# Reading an antibody interface on a fish galectin

The starting design is an antibody Fv that sits against the strands and adjoining loops of a galectin from Acanthomorphata, the spiny-rayed fishes.

Target: MKVKDMTFKEGQEFKVRIKPDGDCNSFAINIGHDSENIAMHFNPRFDSNAIVCNHLSGGSWGDEQREGFLPFTRGEECKFYINFNNEQFYIKLPDGSMMNFPNRLGDVKYKYFDVSGDARIVGIKIK

Starting design: VH: QVQLQESGPGLVKPSQTLSLTCSFSGFSISTRGIAGGWIRQPSGKGLEWLAYIKSSGKKRYNPSLKSRLTISKDTSKNQVSLKITSVTAADTAVYFCARIVMDLLQYWGQGTLVTVSS VL: DIQMTQSTSSLSASVGDRVTITCRASQRIGFVAAWYQQKPGKAVKLLIYYIDILQSGVPSRFSGSGSGTDYTLTISSLQQEDFATYFCQQVFYLPRTFGQGTKLEIK

All structures and binding outcomes here are computed predictions, and none has been measured. Numbering is sequential along each chain. Binder residues carry a VH or VL label, and unlabelled residues belong to the target.

VL supplies most of the starting interface. In CDR-L1, VL F31 lies across Y81, I82, N83, Y90 and K92, while in CDR-L3, VL F92 covers the neighbouring surface around N85. CDR-L2 meets K92, G96 and M98. From the VH side, CDR-H3 reaches Y90 and the stretch from M98 to N100, and VH R60 in CDR-H2 forms a salt bridge with E87.

## CDR-L3 and CDR-L1 around G11

The first variant, VL F92H, scores far below the starting design. The phenylalanine rests against G11, N83, F84, N85 and Y90, and its backbone hydrogen-bonds to N85. With the smaller, more polar histidine, the prediction finds no reliable placement for the antibody, so there are no new contacts to explain the drop.

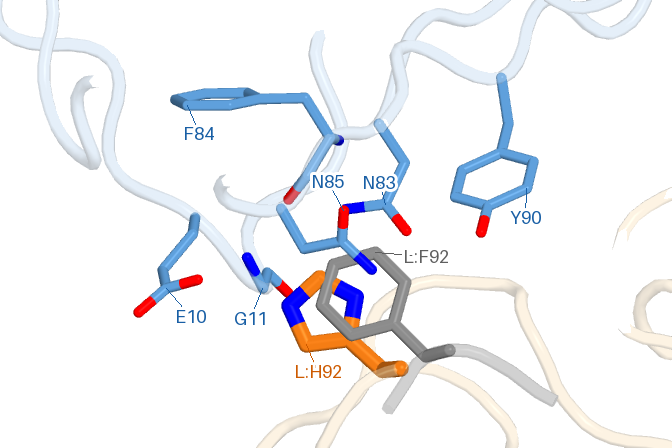
VL F92H near G11, N83, F84, N85 and Y90, with the old side chain in gray, the new one in orange and target residues in blue. Throughout, dashed lines are the polar contacts of just the one model drawn; the text follows the consensus of the predictions, so the two can differ.

With VL R28K in CDR-L1, predicted affinity is essentially unchanged. Arginine lies against G11 and hydrogen-bonds to the backbone of K127, whereas lysine keeps the charge but only grazes both. Those contacts appear to contribute little, and the starting design remains the running best.

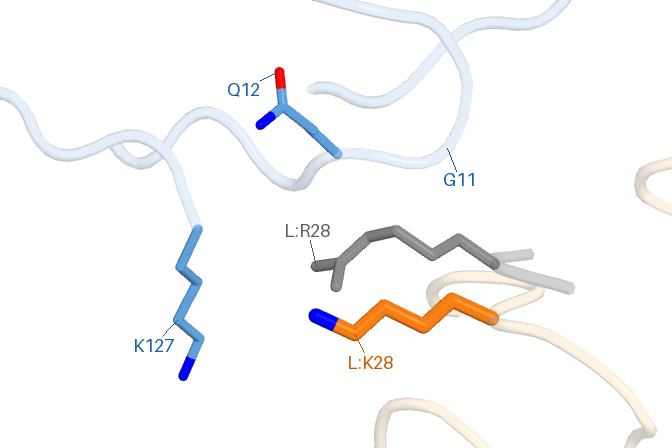
VL R28K beside target G11, Q12 and K127.

VL F92L outperforms the starting design in silico and becomes the running best. Leucine keeps the backbone bond to N85 and packs against N85 and Y90, giving up G11, N83 and F84. Elsewhere, VL V32 gains contact with N83, and the backbone of VL Y50 bonds to K92. Replacing the rigid ring with an aliphatic side chain may let the neighbouring loops settle closer.

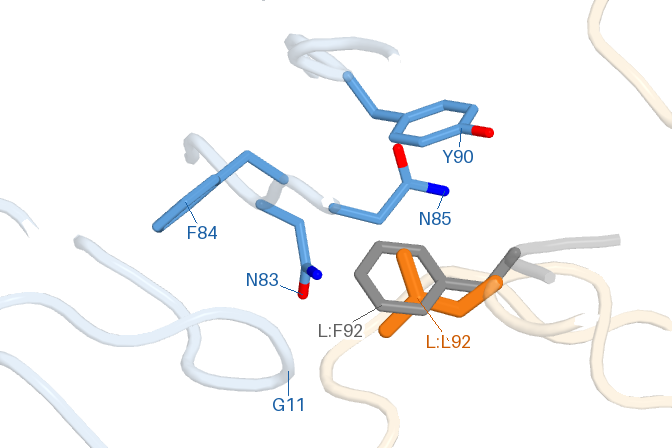
VL F92L among target G11, N83, F84, N85 and Y90.

## The strand surface from N83 to M98

The modelled interface improves with VL Y50W in CDR-L2, and the substitution is carried forward. Tyrosine touches K92 and M98. The larger indole keeps both, along with the backbone bond to K92, and extends to Y90 and I91. Tryptophan plausibly fits this largely nonpolar patch better than tyrosine, although one comparison cannot show that size is the reason.

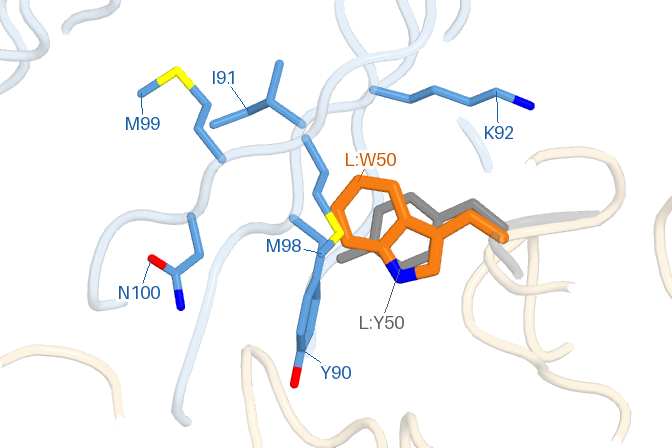
VL Y50W against target Y90, I91, K92 and M98.

The CDR-L3 pair VL L92Q/R96W comes out ahead in the prediction, and both substitutions join the running best. Glutamine retains the backbone bond to N85 and trades leucine's packing for contact with G11 and hydrogen bonds to N83 and the backbone of F84. An amide can both donate and accept hydrogen bonds, which may suit this polar spot. VL position 96 has no stable target contact as either residue. Farther away, VH Y52 and VH K58 engage E87, and VH D103 settles against Y90. The credit belongs to the pair, since neither substitution is tested alone.

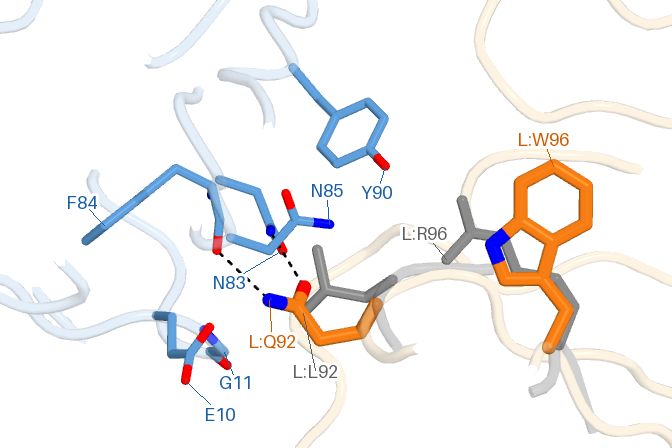
VL L92Q/R96W with target G11, N83, F84, N85 and Y90.

Combining VH M102L in CDR-H3 with VL W50Y decreases predicted affinity. The leucine covers M98 and M99, as methionine does, and adds N100, but the tyrosine lets go of Y90 and I91. VL F31 and VL I53 gain contact with M98, while VH L104 loses it and VL F31 loses its backbone bond to N83. Either substitution could be responsible, and neither is kept.

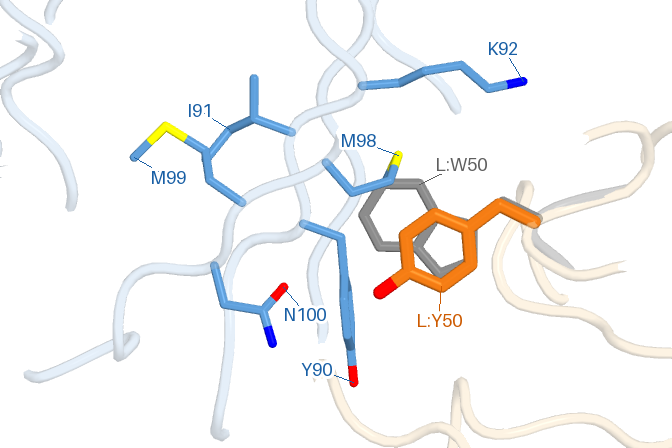
VL W50Y beside target Y90, I91, K92 and M98.

## Charges across the interface

VH R60K together with VL F31E scores far below the running best. Beforehand, the arginine pairs with E87, and the phenylalanine is surrounded by E13, Y81, I82, N83, Y90 and K92. The variant has no dependable docked arrangement. Lysine preserves a positive charge, whereas glutamate replaces a well-packed ring with a negative charge near E13. That makes VL F31E the likelier cause, though it is not isolated.

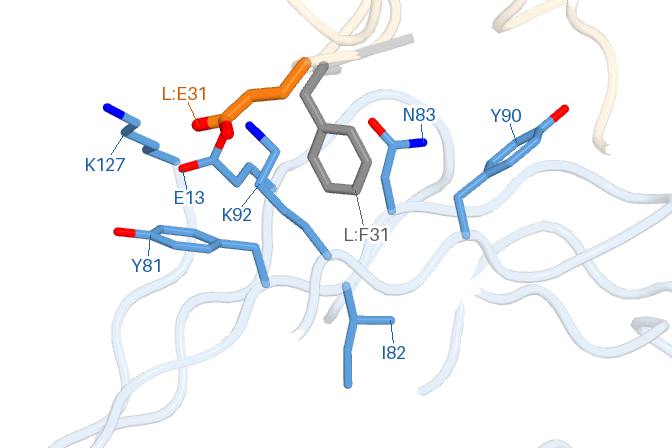
VL F31E, laid onto the earlier design's pose, among target E13, Y81, I82, N83, Y90 and K92.

VL D52Y/Y93R underperforms in silico and is set aside. In CDR-L2, the aspartate's salt bridge to K92 becomes a hydrogen bond from tyrosine. In CDR-L3, arginine forms a salt bridge with E10, where tyrosine simply packs. VL W50 also loses its backbone bond to K92, and VH L104 leaves M98. The new charge pair apparently does not make up for these losses.

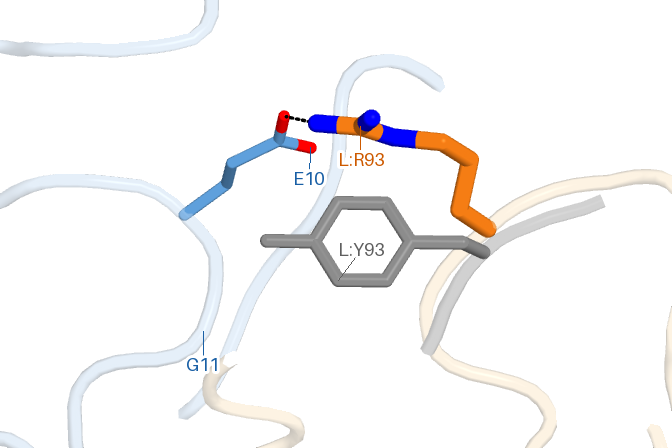
VL Y93R next to target E10 and G11.

## The VL loops around Y90

On its own, VL W50Y scores below the running best. Tyrosine holds Y90, M98 and the backbone bond to K92, but no longer packs against I91 or K92. At M98, VL I53 gains contact and VH L104 loses it. This supports the preference for tryptophan over tyrosine, and suggests that the earlier decline with VH M102L need not come from the leucine.

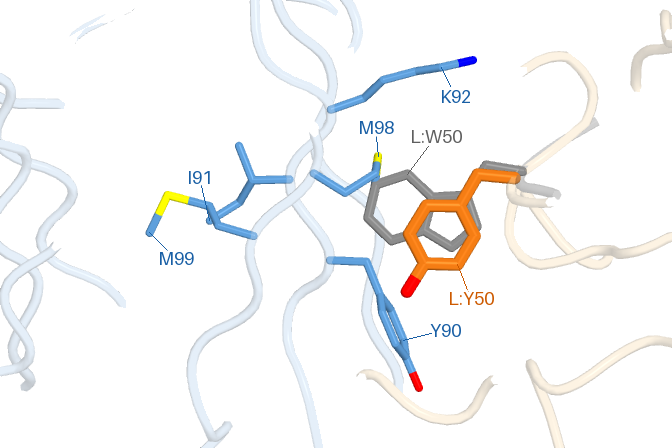
VL W50Y with target Y90, I91, K92, M98 and M99.

VL W50S comes out about level in the prediction, so tryptophan stays. Serine preserves the backbone bond to K92 but none of the indole's packing, and VH L104 again leaves M98. Meanwhile VL F31 reaches I91 and VL I53 reaches G96. These neighbours may compensate, but the contacts do not really explain why serine fares better than tyrosine.

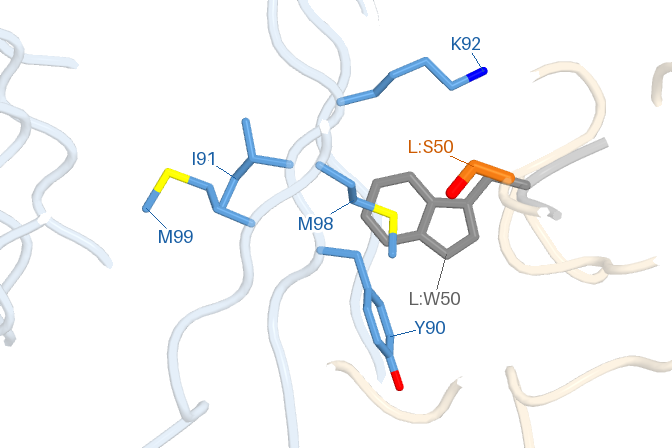
VL W50S facing target Y90, I91, K92 and M98.

With VL F31W/Q92L, the modelled interface deteriorates sharply. The running best has the phenylalanine nestled among Y81, N83 and Y90 and the glutamine bonded to N83 and F84, while the variant cannot be placed with confidence. Leucine is accommodated at VL position 92 in an earlier background, so suspicion falls on the indole being too bulky at VL position 31. Losing the glutamine's hydrogen bonds may add to the cost.

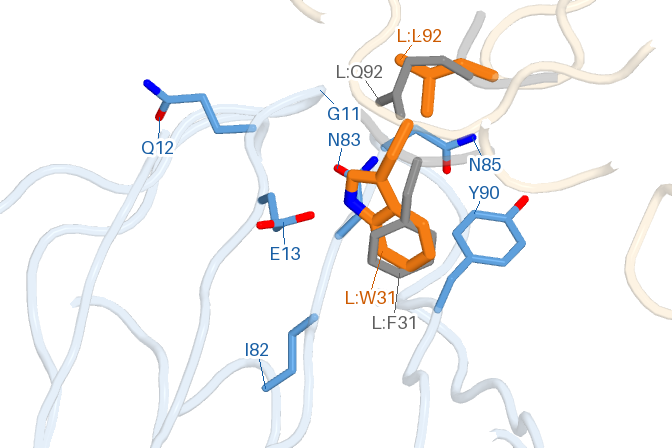
VL F31W/Q92L near target G11, E13, I82, N83, N85 and Y90.

Predicted affinity decreases with VL W50V. Valine still touches K92 and M98, but lacks tryptophan's reach to Y90 and I91 and its backbone bond to K92. The adjacent framework residue VL Y49 also comes away from M98. Because valine branches close to the main chain, it may disturb how this loop sits. The running best is unchanged.

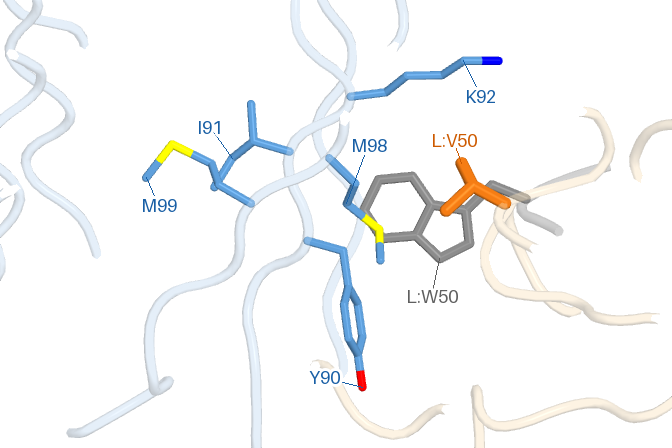
VL W50V alongside target Y90, I91, K92 and M98.

VL I51A/Y93K scores above the running best and replaces it. VL position 51, in CDR-L2, has no persistent target contact before or after. In CDR-L3, the tyrosine's packing against E10 disappears, and lysine makes no lasting contact in its place. The contacts leave this gain unexplained. An effect on loop shape or a longer-range attraction to E10 is possible, but the two substitutions cannot be separated.

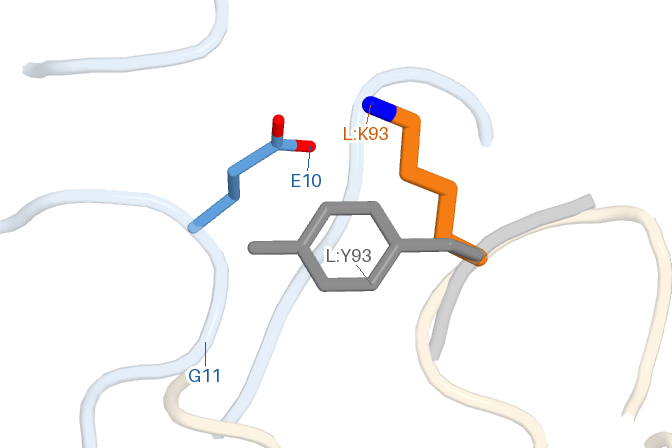
VL Y93K near target E10 and G11.

## CDR-L2 at K92

VL W50L leaves predicted affinity about where it is and is not carried forward. Leucine gives up Y90 and I91, yet retains the packing against K92 and M98 and the backbone bond to K92. As with serine, the full reach of the indole seems dispensable. Side-chain size alone does not order the results at this position.

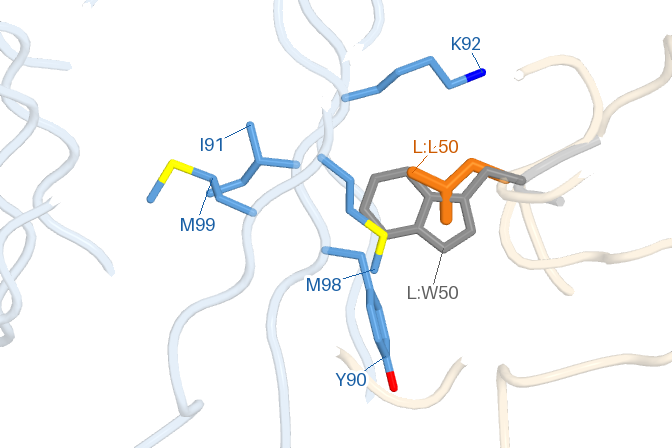
VL W50L set against target Y90, I91, K92 and M98.

VL D52L/I53M comes out far behind in the prediction. The aspartate's salt bridge is gone, with leucine scarcely reaching K92, and methionine lies against G96 where isoleucine contacts K92. VL W50 loses its backbone bond to K92 too. The loop's loosened hold on this lysine is a likely explanation, though the share of each substitution is unknown.

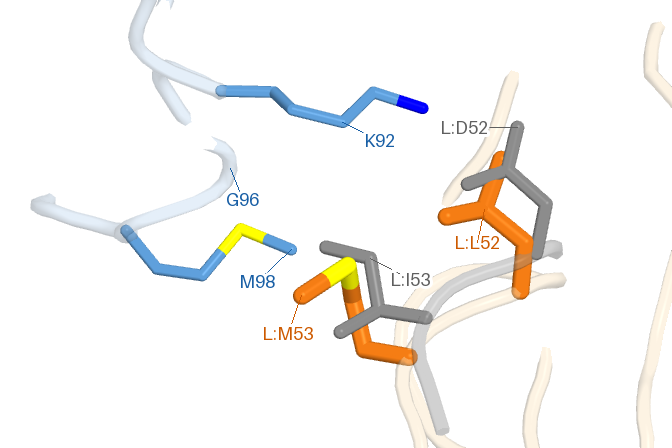
VL D52L/I53M with target K92, G96 and M98.

## CDR-H3 at M98 and CDR-L1 at Y81

Pairing VH M102R with VL F31Y underperforms the running best in silico. Arginine keeps methionine's contacts with M98 and N100 but drops M99. Tyrosine retains most of phenylalanine's packing, apart from Y90, and hydrogen-bonds to the backbones of Y81, N83 and Y90. The backbones of VL I29 and VL G30 gain bonds to N83 as VL V32 loses contact with it. Added hydrogen bonds need not help, since burying polar groups means stripping away their water, and that cost could apply to either substitution here.

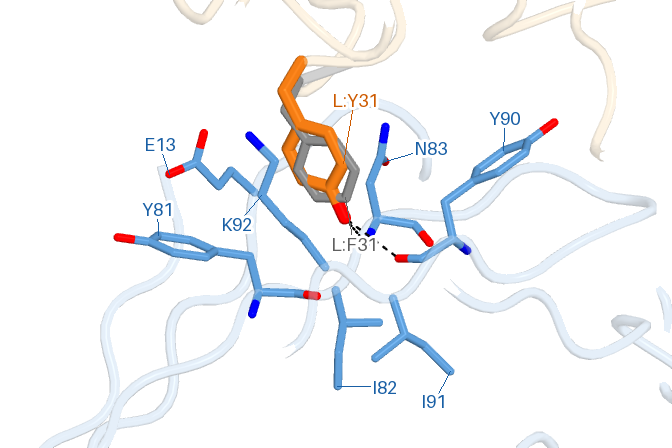
VL F31Y among target E13, Y81, I82, N83, Y90 and K92.

The modelled interface deteriorates greatly with VH M102N and VL F31L. Asparagine contacts M98 and N100 but misses M99. Leucine touches only E13 and Y81, leaving I82, N83, Y90 and K92. New contacts from VL G30, VL I53 and VL G68 accompany the loss of VL V32's packing on N83 and VL W50's backbone bond to K92. The pattern suggests that VL shifts when the phenylalanine's site is underfilled, although the VH substitution may also contribute.

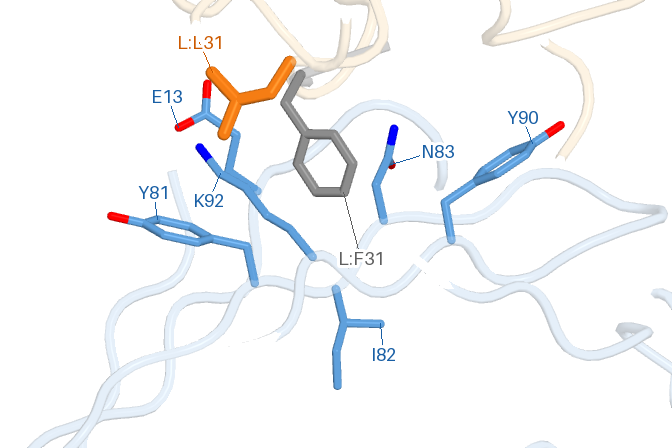
VL F31L beside target E13, Y81, I82, N83, Y90 and K92.

## The interface as a whole

The overall best design carries VL Y50W/I51A/F92Q/Y93K/R96W with VH unchanged. It scores far above the starting design, and its interface is predicted with confidence.

Final design: VH: QVQLQESGPGLVKPSQTLSLTCSFSGFSISTRGIAGGWIRQPSGKGLEWLAYIKSSGKKRYNPSLKSRLTISKDTSKNQVSLKITSVTAADTAVYFCARIVMDLLQYWGQGTLVTVSS VL: DIQMTQSTSSLSASVGDRVTITCRASQRIGFVAAWYQQKPGKAVKLLIYWADILQSGVPSRFSGSGSGTDYTLTISSLQQEDFATYFCQQVQKLPWTFGQGTKLEIK

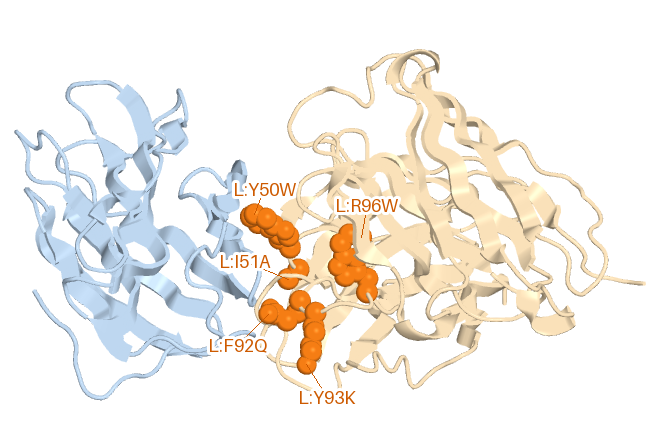
The final complex, with the target in pale blue, the binder in pale orange and the side chains that differ from the start as orange spheres.

Against this galectin, the predictions favor nonpolar packing around Y81, Y90 and M98, bordered by well-placed polar partners. At the centre they favor phenylalanine at VL position 31. Variants with glutamate, tryptophan, tyrosine or leucine there all fall behind, although each carries a second substitution. At VL position 92, leucine is preferred to phenylalanine and histidine is strongly disfavored. Glutamine, bonding to N83 and F84, does best when accompanied by VL W96.

For K92, the predictions favor keeping the acidic VL D52, as both paired variants that remove it decline. VL position 50 accepts tryptophan, leucine or serine, while tyrosine and valine do less well. The best design also keeps VH M102 and VH L104 against M98, VH D103 bonded to Q88 and Y90, and VH K58 and VH R60 paired with E87, though no variant isolates their contributions. Contacts with E10 and K127 at the rim appear less important. The changes to avoid, on these predictions, are those that disturb the phenylalanine's fit beside Y81 and Y90 or take away the charged partner of K92.